# A nanobody against a bdelloid ubiquitin-like protein

A glutamate projects from a helix of this target, a ubiquitin-like protein from bdelloid rotifers (possibly just one domain of it). Asparagines and a leucine follow it along the helix, and a strand edge and loops complete the site.

Target sequence: MTSIPVSIKHGGTTYHMHLDNQSDISKSEQFNLIANHIHIPSDRLKLIYKGKRYTKDNWHDLSLISNMNFLSIGEQNEDETNIDTKDIECIMHQLKVDRNTAVRALKLHPNTIDAILYLGNK

Starting nanobody: DVQLVESGGGLVQAGGSLRLSCAASGFTLSDYYMYWGRQAPGKGREWVSGIAGKSGLKAYASSVKGRFTISRDNAKNTLYLQMNNLKPEDTALYYCVKEVNGPGEEYNPDEPADYWGQGTQVTVSS

Predicted structure:
């Protein structure tokens, strides 16, 4: 099974991965594994290679080869692992902000009241 | 209800091997993108290896390529991570992760993007 090393740059972070290449693999599944690795939903992910923009809709046009370097565009989902879901949902509902905004505020201000005050002063 | 139960962690000396298991329930594992993540003390989560839905396409972070192997048994609805040549920097709590949306489903920013299991601790001594 051939392994294809690629890199994906998003903001200040570069992600390095190897994709196994199987003869019957759907191109859409390659795109989704990249999206999964860099935490950007596939319907929002754009990958830039040599000035061309690839989305889930045209990824099939790309012949993936070793050592391709991509720039990625799209909002990443925030890591919620150490954050109480009830606090996230409280902030979302009270302040009408999206999930990522609530999570980012709780990362900066783990106390829910402080996170609400932080977001409300914007 | 989606449930993910990891097992197989433990204490191992550098150079050793472990095999992690993730028993999934409440969904068909092969319909979704699944991955292993890990979180070392005081650090954010790190993506380790993923496996695509129906096709079984596999991907690995460069830090584990050649040492770790992701696999699944669809009949048992179980995801595996074979970890060989373990290093102290592999010490972490390892999570099995299910992407919330299946193929073709629309992203909903008001919902969690993925579900994590409780994790299984892997400790590699030097």

All structures and outcomes here come from computation, not experiment. Numbering runs sequentially along each chain, without an antibody scheme. Every mutation is in the nanobody, and each trial is compared with the template, the best design up to that point.

## Trial 1. Glu111→Trp + Pro112→Tyr

In CDR3, Glu111 grazes the target's Arg99 and Pro112 rests against it. The variant is a poorer predicted binder and is dropped. It has no reliable modelled pose, so one can only suspect that the large rings crowd the loop or that proline's stiffness is missed.

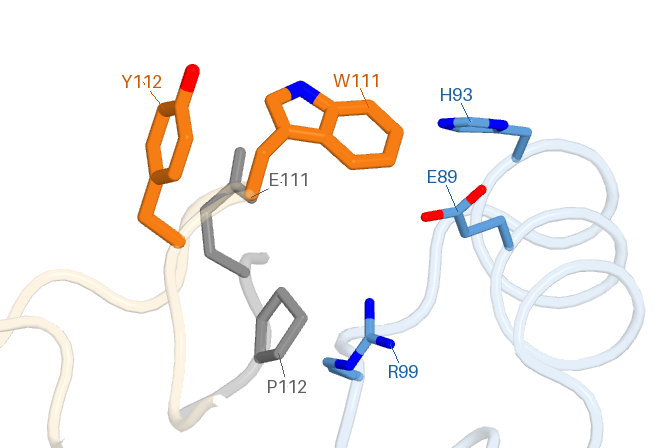
Glu111→Trp + Pro112→Tyr overlaid on the template's pose near target Glu89, His93 and Arg99, with old side chains gray, new ones orange and target residues blue. Throughout, dashed lines are the polar contacts of just the one model drawn; the text goes by what most predictions agree on, which may be fewer bonds.

## Trial 2. Ile51→Arg + Ser55→Thr

In CDR2, Ile51 brushes the target's Leu33, while Ser55 hydrogen-bonds to target Glu29 through both backbone and side chain. The pair ranks worse and is discarded. Its placement is uncertain; either the new charge or threonine's branching might disturb the loop.

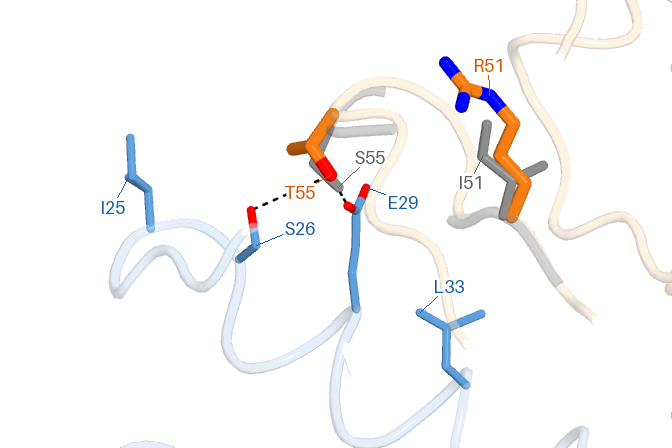
Ile51→Arg + Ser55→Thr near target Ile25, Ser26, Glu29 and Leu33.

## Trial 3. Glu111→Lys

Glu111, in marginal contact with target Arg99, has its charge reversed. Predicted affinity rises, and the variant becomes the template. Lysine is just as peripheral to Arg99, so direct contacts do not explain the gain. Longer-range electrostatics may contribute, since the binder's CDR3 is rich in acids.

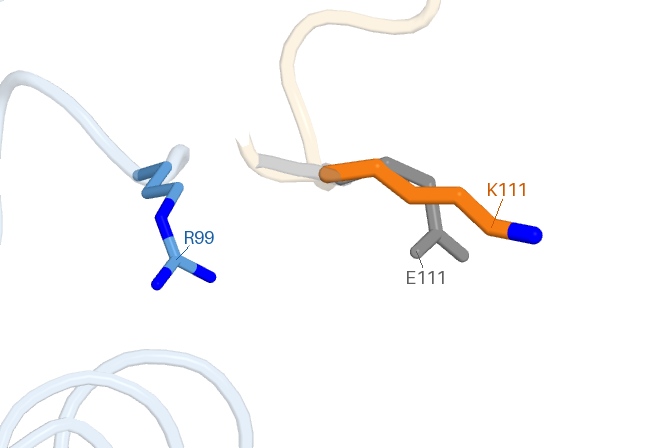
Glu111→Lys beside target Arg99.

## Trial 4. Gly50→Ile

Gly50 of CDR2 only skims the target's Leu33. The predicted effect is strongly negative, and glycine stays. No dependable pose emerges, plausibly because a branched side chain cannot fit where the target helix approaches so closely.

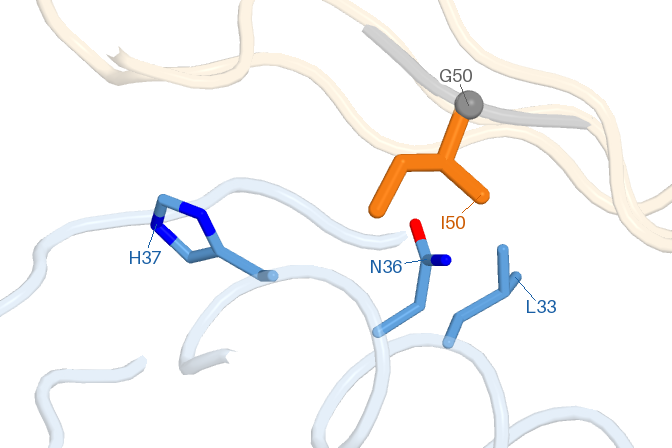
Gly50→Ile overlaid on the template's pose near target Leu33, Asn36 and His37.

## Trial 5. Tyr33→Phe

Tyr33 of CDR1 lies against target Glu29 and Asn32 and hydrogen-bonds to the latter. Predicted affinity is essentially unchanged, and the template stands. Phenylalanine gives up the bond but adds contact with target Leu33, suggesting that the hydroxyl is dispensable.

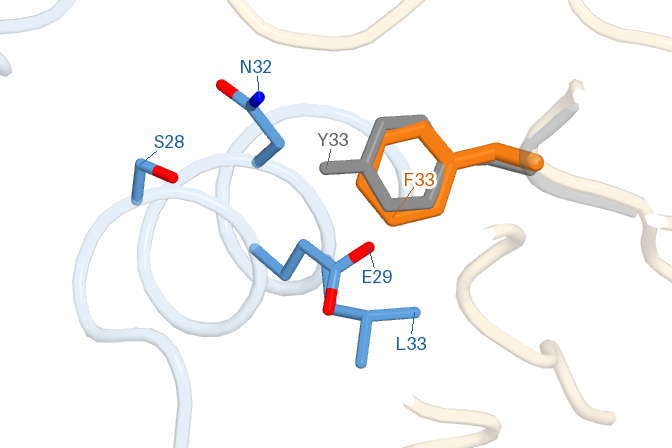
Tyr33→Phe among target Ser28, Glu29, Asn32 and Leu33.

## Trial 6. Lys58→Asn

Lys58 of CDR2 leans on the target's Asp20, and their backbones are hydrogen-bonded. The variant ranks far worse and is set aside. The complex cannot be modelled with confidence. Asparagine could in principle make the same backbone bond, so the lost length or positive charge may be responsible.

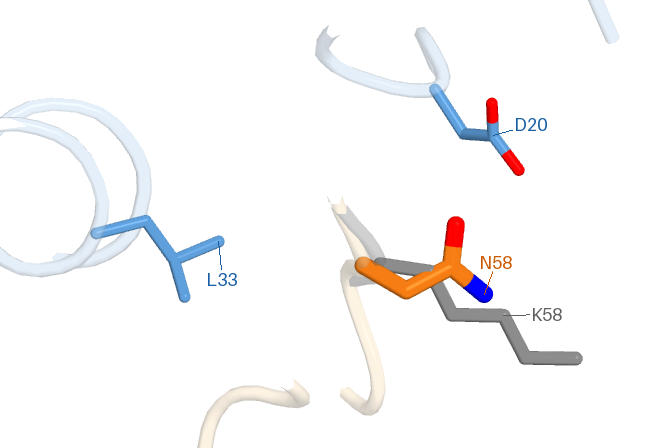
Lys58→Asn overlaid on the template's pose near target Asp20 and Leu33.

## Trial 7. Glu99→Gln + Asp110→Tyr

Both acids belong to CDR3: Glu99 has slight contact with target Asn36, and Asp110 sits against target Met92. Together the mutations are expected to enhance affinity, and both enter the template. Gln99 hydrogen-bonds to target Asn32, while Tyr110 spreads across target Met92, Val97 and Asp98. An amide suits an asparagine partner and a ring can cover nonpolar surface, but their contributions cannot be separated.

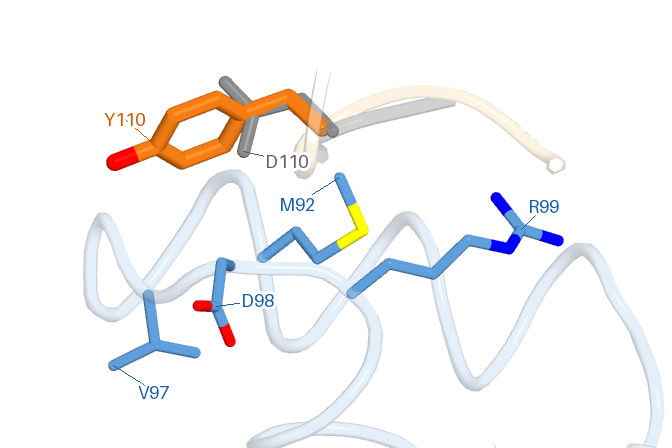
Asp110→Tyr beside target Met92, Val97, Asp98 and Arg99.

## Trial 8. Lys58→Arg

Lys58 meets target Asp20 through packing and a backbone bond. With arginine the design ranks about the same, so lysine remains. Arg58 preserves the backbone bond and forms a salt bridge to Asp20, while binder Lys65 loses a hydrogen bond to target Ser3. Either long, basic residue appears to serve.

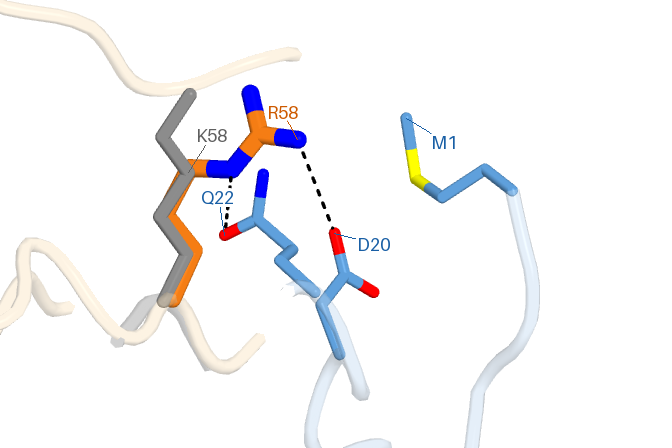
Lys58→Arg near target Met1, Asp20 and Gln22.

## Trial 9. Tyr35→Ile

Tyr35 of CDR1 presses against the target's Asn36. Predicted affinity falls sharply, and tyrosine is retained. Isoleucine still reaches Asn36, and binder Tyr33 and Gln99 gain contacts on that helix, but binder Pro109 and Pro112 lose their hold on target Arg99. Tyrosine may help position CDR3.

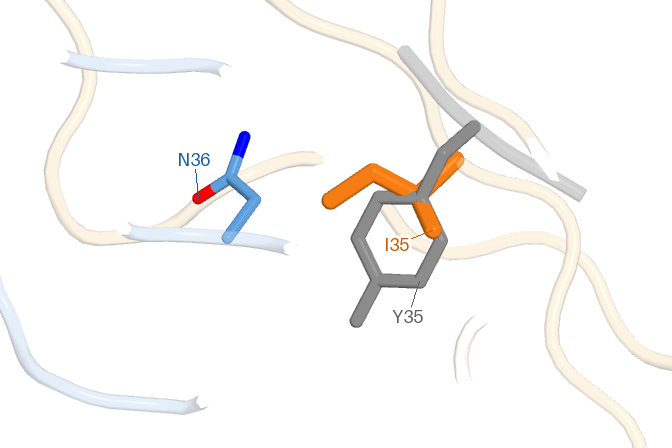
Tyr35→Ile beside target Asn36.

## Trial 10. Lys54→Asp + Tyr110→Asn

The backbone of Lys54 in CDR2 hydrogen-bonds to target Glu29, and Tyr110 covers target Met92, Val97 and Asp98. The predicted effect is negative, so neither mutation is kept. Asp54 maintains the bond but brings a like charge close to Glu29, while Asn110 reaches only Met92. Repulsion and lost packing are both plausible costs.

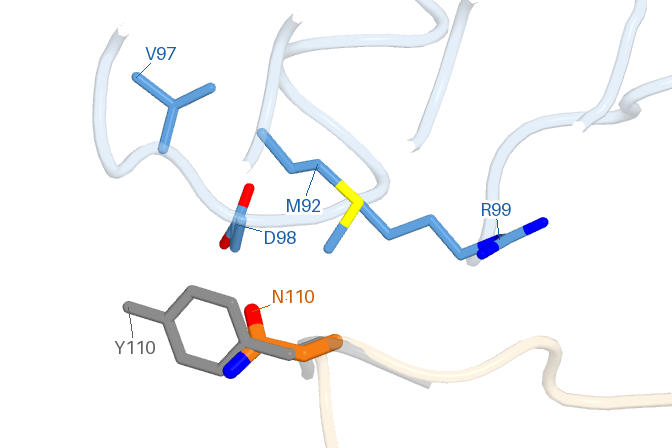
Tyr110→Asn near target Met92, Val97, Asp98 and Arg99.

## Trial 11. Ser55→Gly + Asp114→Thr

Ser55 offers its backbone and hydroxyl to target Glu29; Asp114 of CDR3 lies at the fringe of target Asn36. This is a much poorer predicted binder and goes no further. Gly55 retains only the backbone bond, and Thr114 finds no stable partner. Despite gains elsewhere, binder Tyr35 and Trp47 lose interactions with target Asn36, suggesting a wider shift that either mutation could cause.

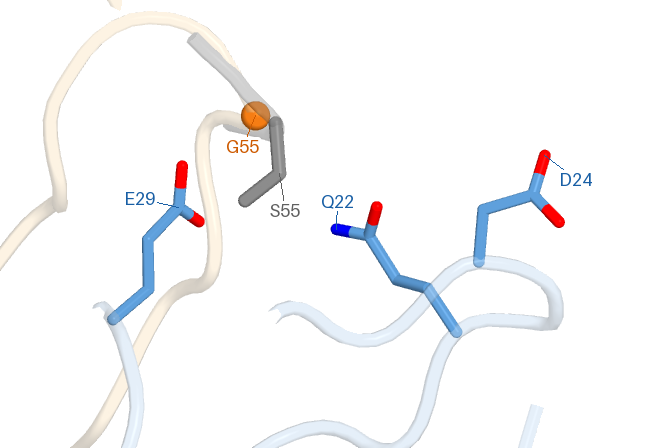
Ser55→Gly near target Gln22, Asp24 and Glu29.

## Trial 12. Tyr33→Phe + Pro112→Trp

Tyr33 rests on target Glu29 and Asn32, and Pro112 on target Arg99. The combination is expected to reduce affinity greatly and is abandoned. Phe33 again reaches target Leu33, and Trp112 adds contacts with target Pro41 and Asn77, yet binder Lys65 loses its salt bridge to target Asp20. Since Phe33 alone was neutral on an earlier template, suspicion falls on tryptophan, whose bulk may displace the binder.

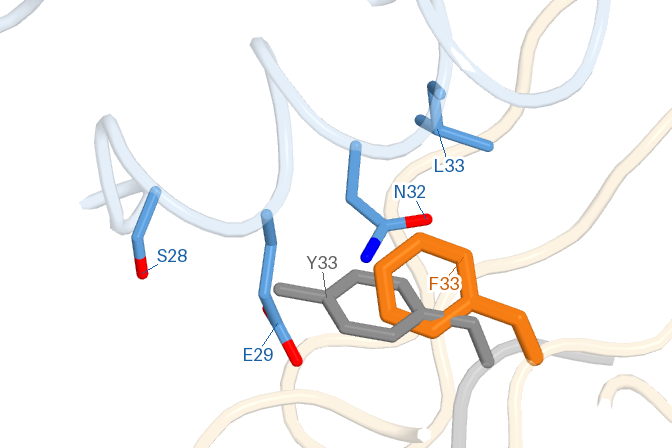
Tyr33→Phe near target Ser28, Glu29, Asn32 and Leu33.

## Trial 13. Tyr35→Phe + Pro109→Arg

Tyr35 abuts target Asn36, while Pro109 of CDR3 shares a backbone hydrogen bond with target Arg99. The variant ranks far worse, leaving the template in place. Phe35 has no lasting target contact, and Arg109 trades the backbone bond for contact with target Asp98. Binder Trp47 and Tyr107 also lose hydrogen bonds. The missing hydroxyl, a looser loop, or both may be to blame.

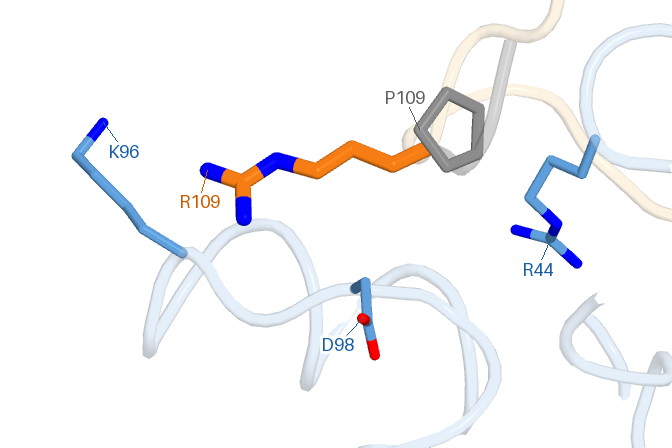
Pro109→Arg near target Arg44, Lys96 and Asp98.

## Trial 14. Tyr33→Phe + Gly53→Pro

Tyr33 contacts target Glu29 and Asn32, whereas Gly53 of CDR2 hardly reaches Glu29. The result is a better predicted binder and the new template. Phe33 extends to target Leu33, and Pro53 settles against Glu29. Given phenylalanine's earlier neutrality, proline is the likelier contributor, perhaps by stiffening the loop, though it is not tested alone.

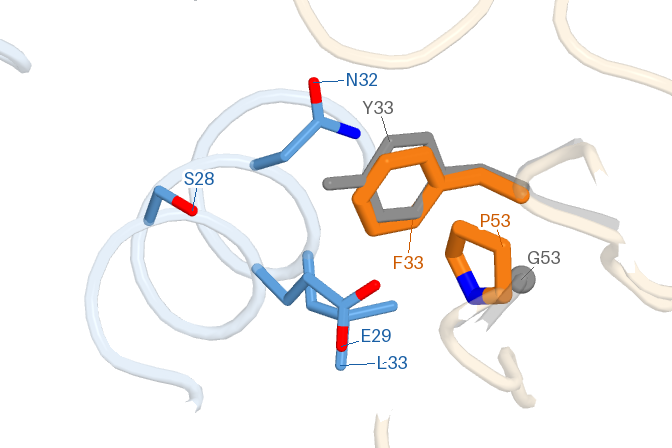
Tyr33→Phe + Gly53→Pro beside target Ser28, Glu29, Asn32 and Leu33.

## Trial 15. Lys58→Arg

In this template, Lys58 holds target Asp20 only through the backbone. The predicted effect is negligible, and lysine stays. Arginine makes the same bond, this time without a salt bridge, consistent with the two residues being interchangeable.

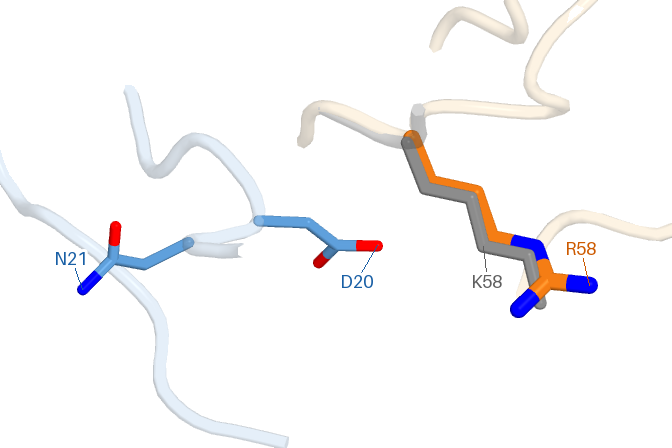
Lys58→Arg near target Asp20 and Asn21.

## Trial 16. Gln99→Asp

Gln99 hydrogen-bonds to the target's Asn32. Predicted affinity falls, so glutamine is kept. Aspartate bonds to target Asn36 instead; it is probably too short to reach Asn32, and its charge may be costly within the interface.

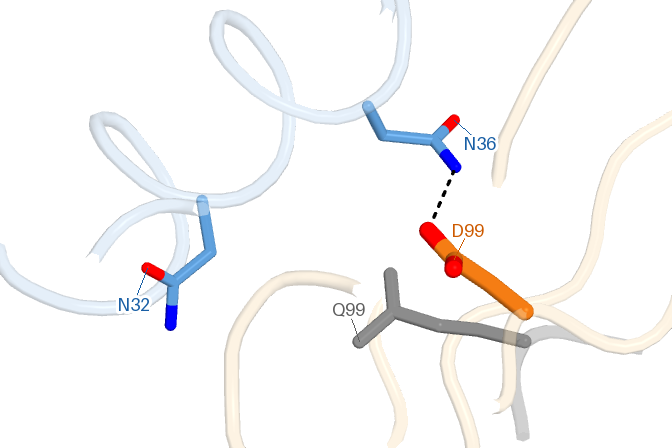
Gln99→Asp beside target Asn32 and Asn36.

## What the target wants

The best design, from trial 14, carries Tyr33→Phe + Gly53→Pro + Glu99→Gln + Asp110→Tyr + Glu111→Lys. It is a far better predicted binder than the starting nanobody, with a confidently modelled interface.

Final sequence: DVQLVESGGGLVQAGGSLRLSCAASGFTLSDYFMYWGRQAPGKGREWVSGIAPKSGLKAYASSVKGRFTISRDNAKNTLYLQMNNLKPEDTALYYCVKQVNGPGEEYNPYKPADYWGQGTQVTVSS

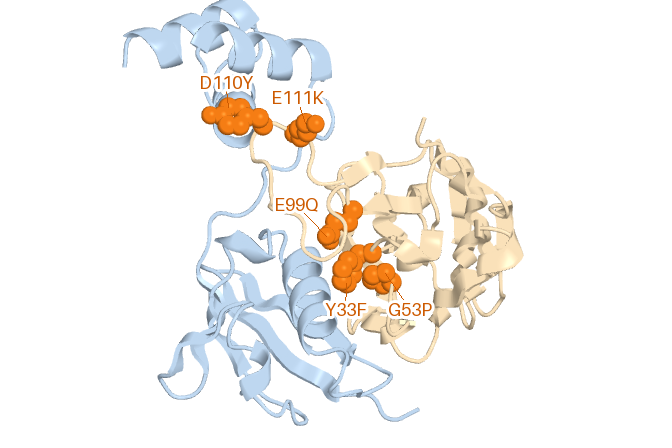
The final complex, with the target pale blue, the binder pale orange and side chains that differ from the start as orange spheres.

Along the target helix, the predictions favor binder Pro53, Lys54 and Ser55 around Glu29, an aromatic ring at binder position 33, and binder Tyr35, Trp47 and Gln99 against the target's Asn32 and Asn36. Binder position 50 appears to need to stay small.

The target's stretch from His16 to Asp20 pairs with the backbone of binder residues 58, 60 and 62, with lysine or arginine preferred at 58 and binder Lys65 supplying a salt bridge. In CDR3, Tyr107 lies against target Pro41, Asp43 and Arg44. The favored designs also have Tyr110 over target Met92 and Val97, lysine at 111, and prolines at 109 and 112 against target Arg99.

The predictions argue against bulk at binder positions 50 and 112, acids at 54 and 99, asparagine at 58, and replacing Tyr35 or Ser55, although several of these warnings rest on paired mutations.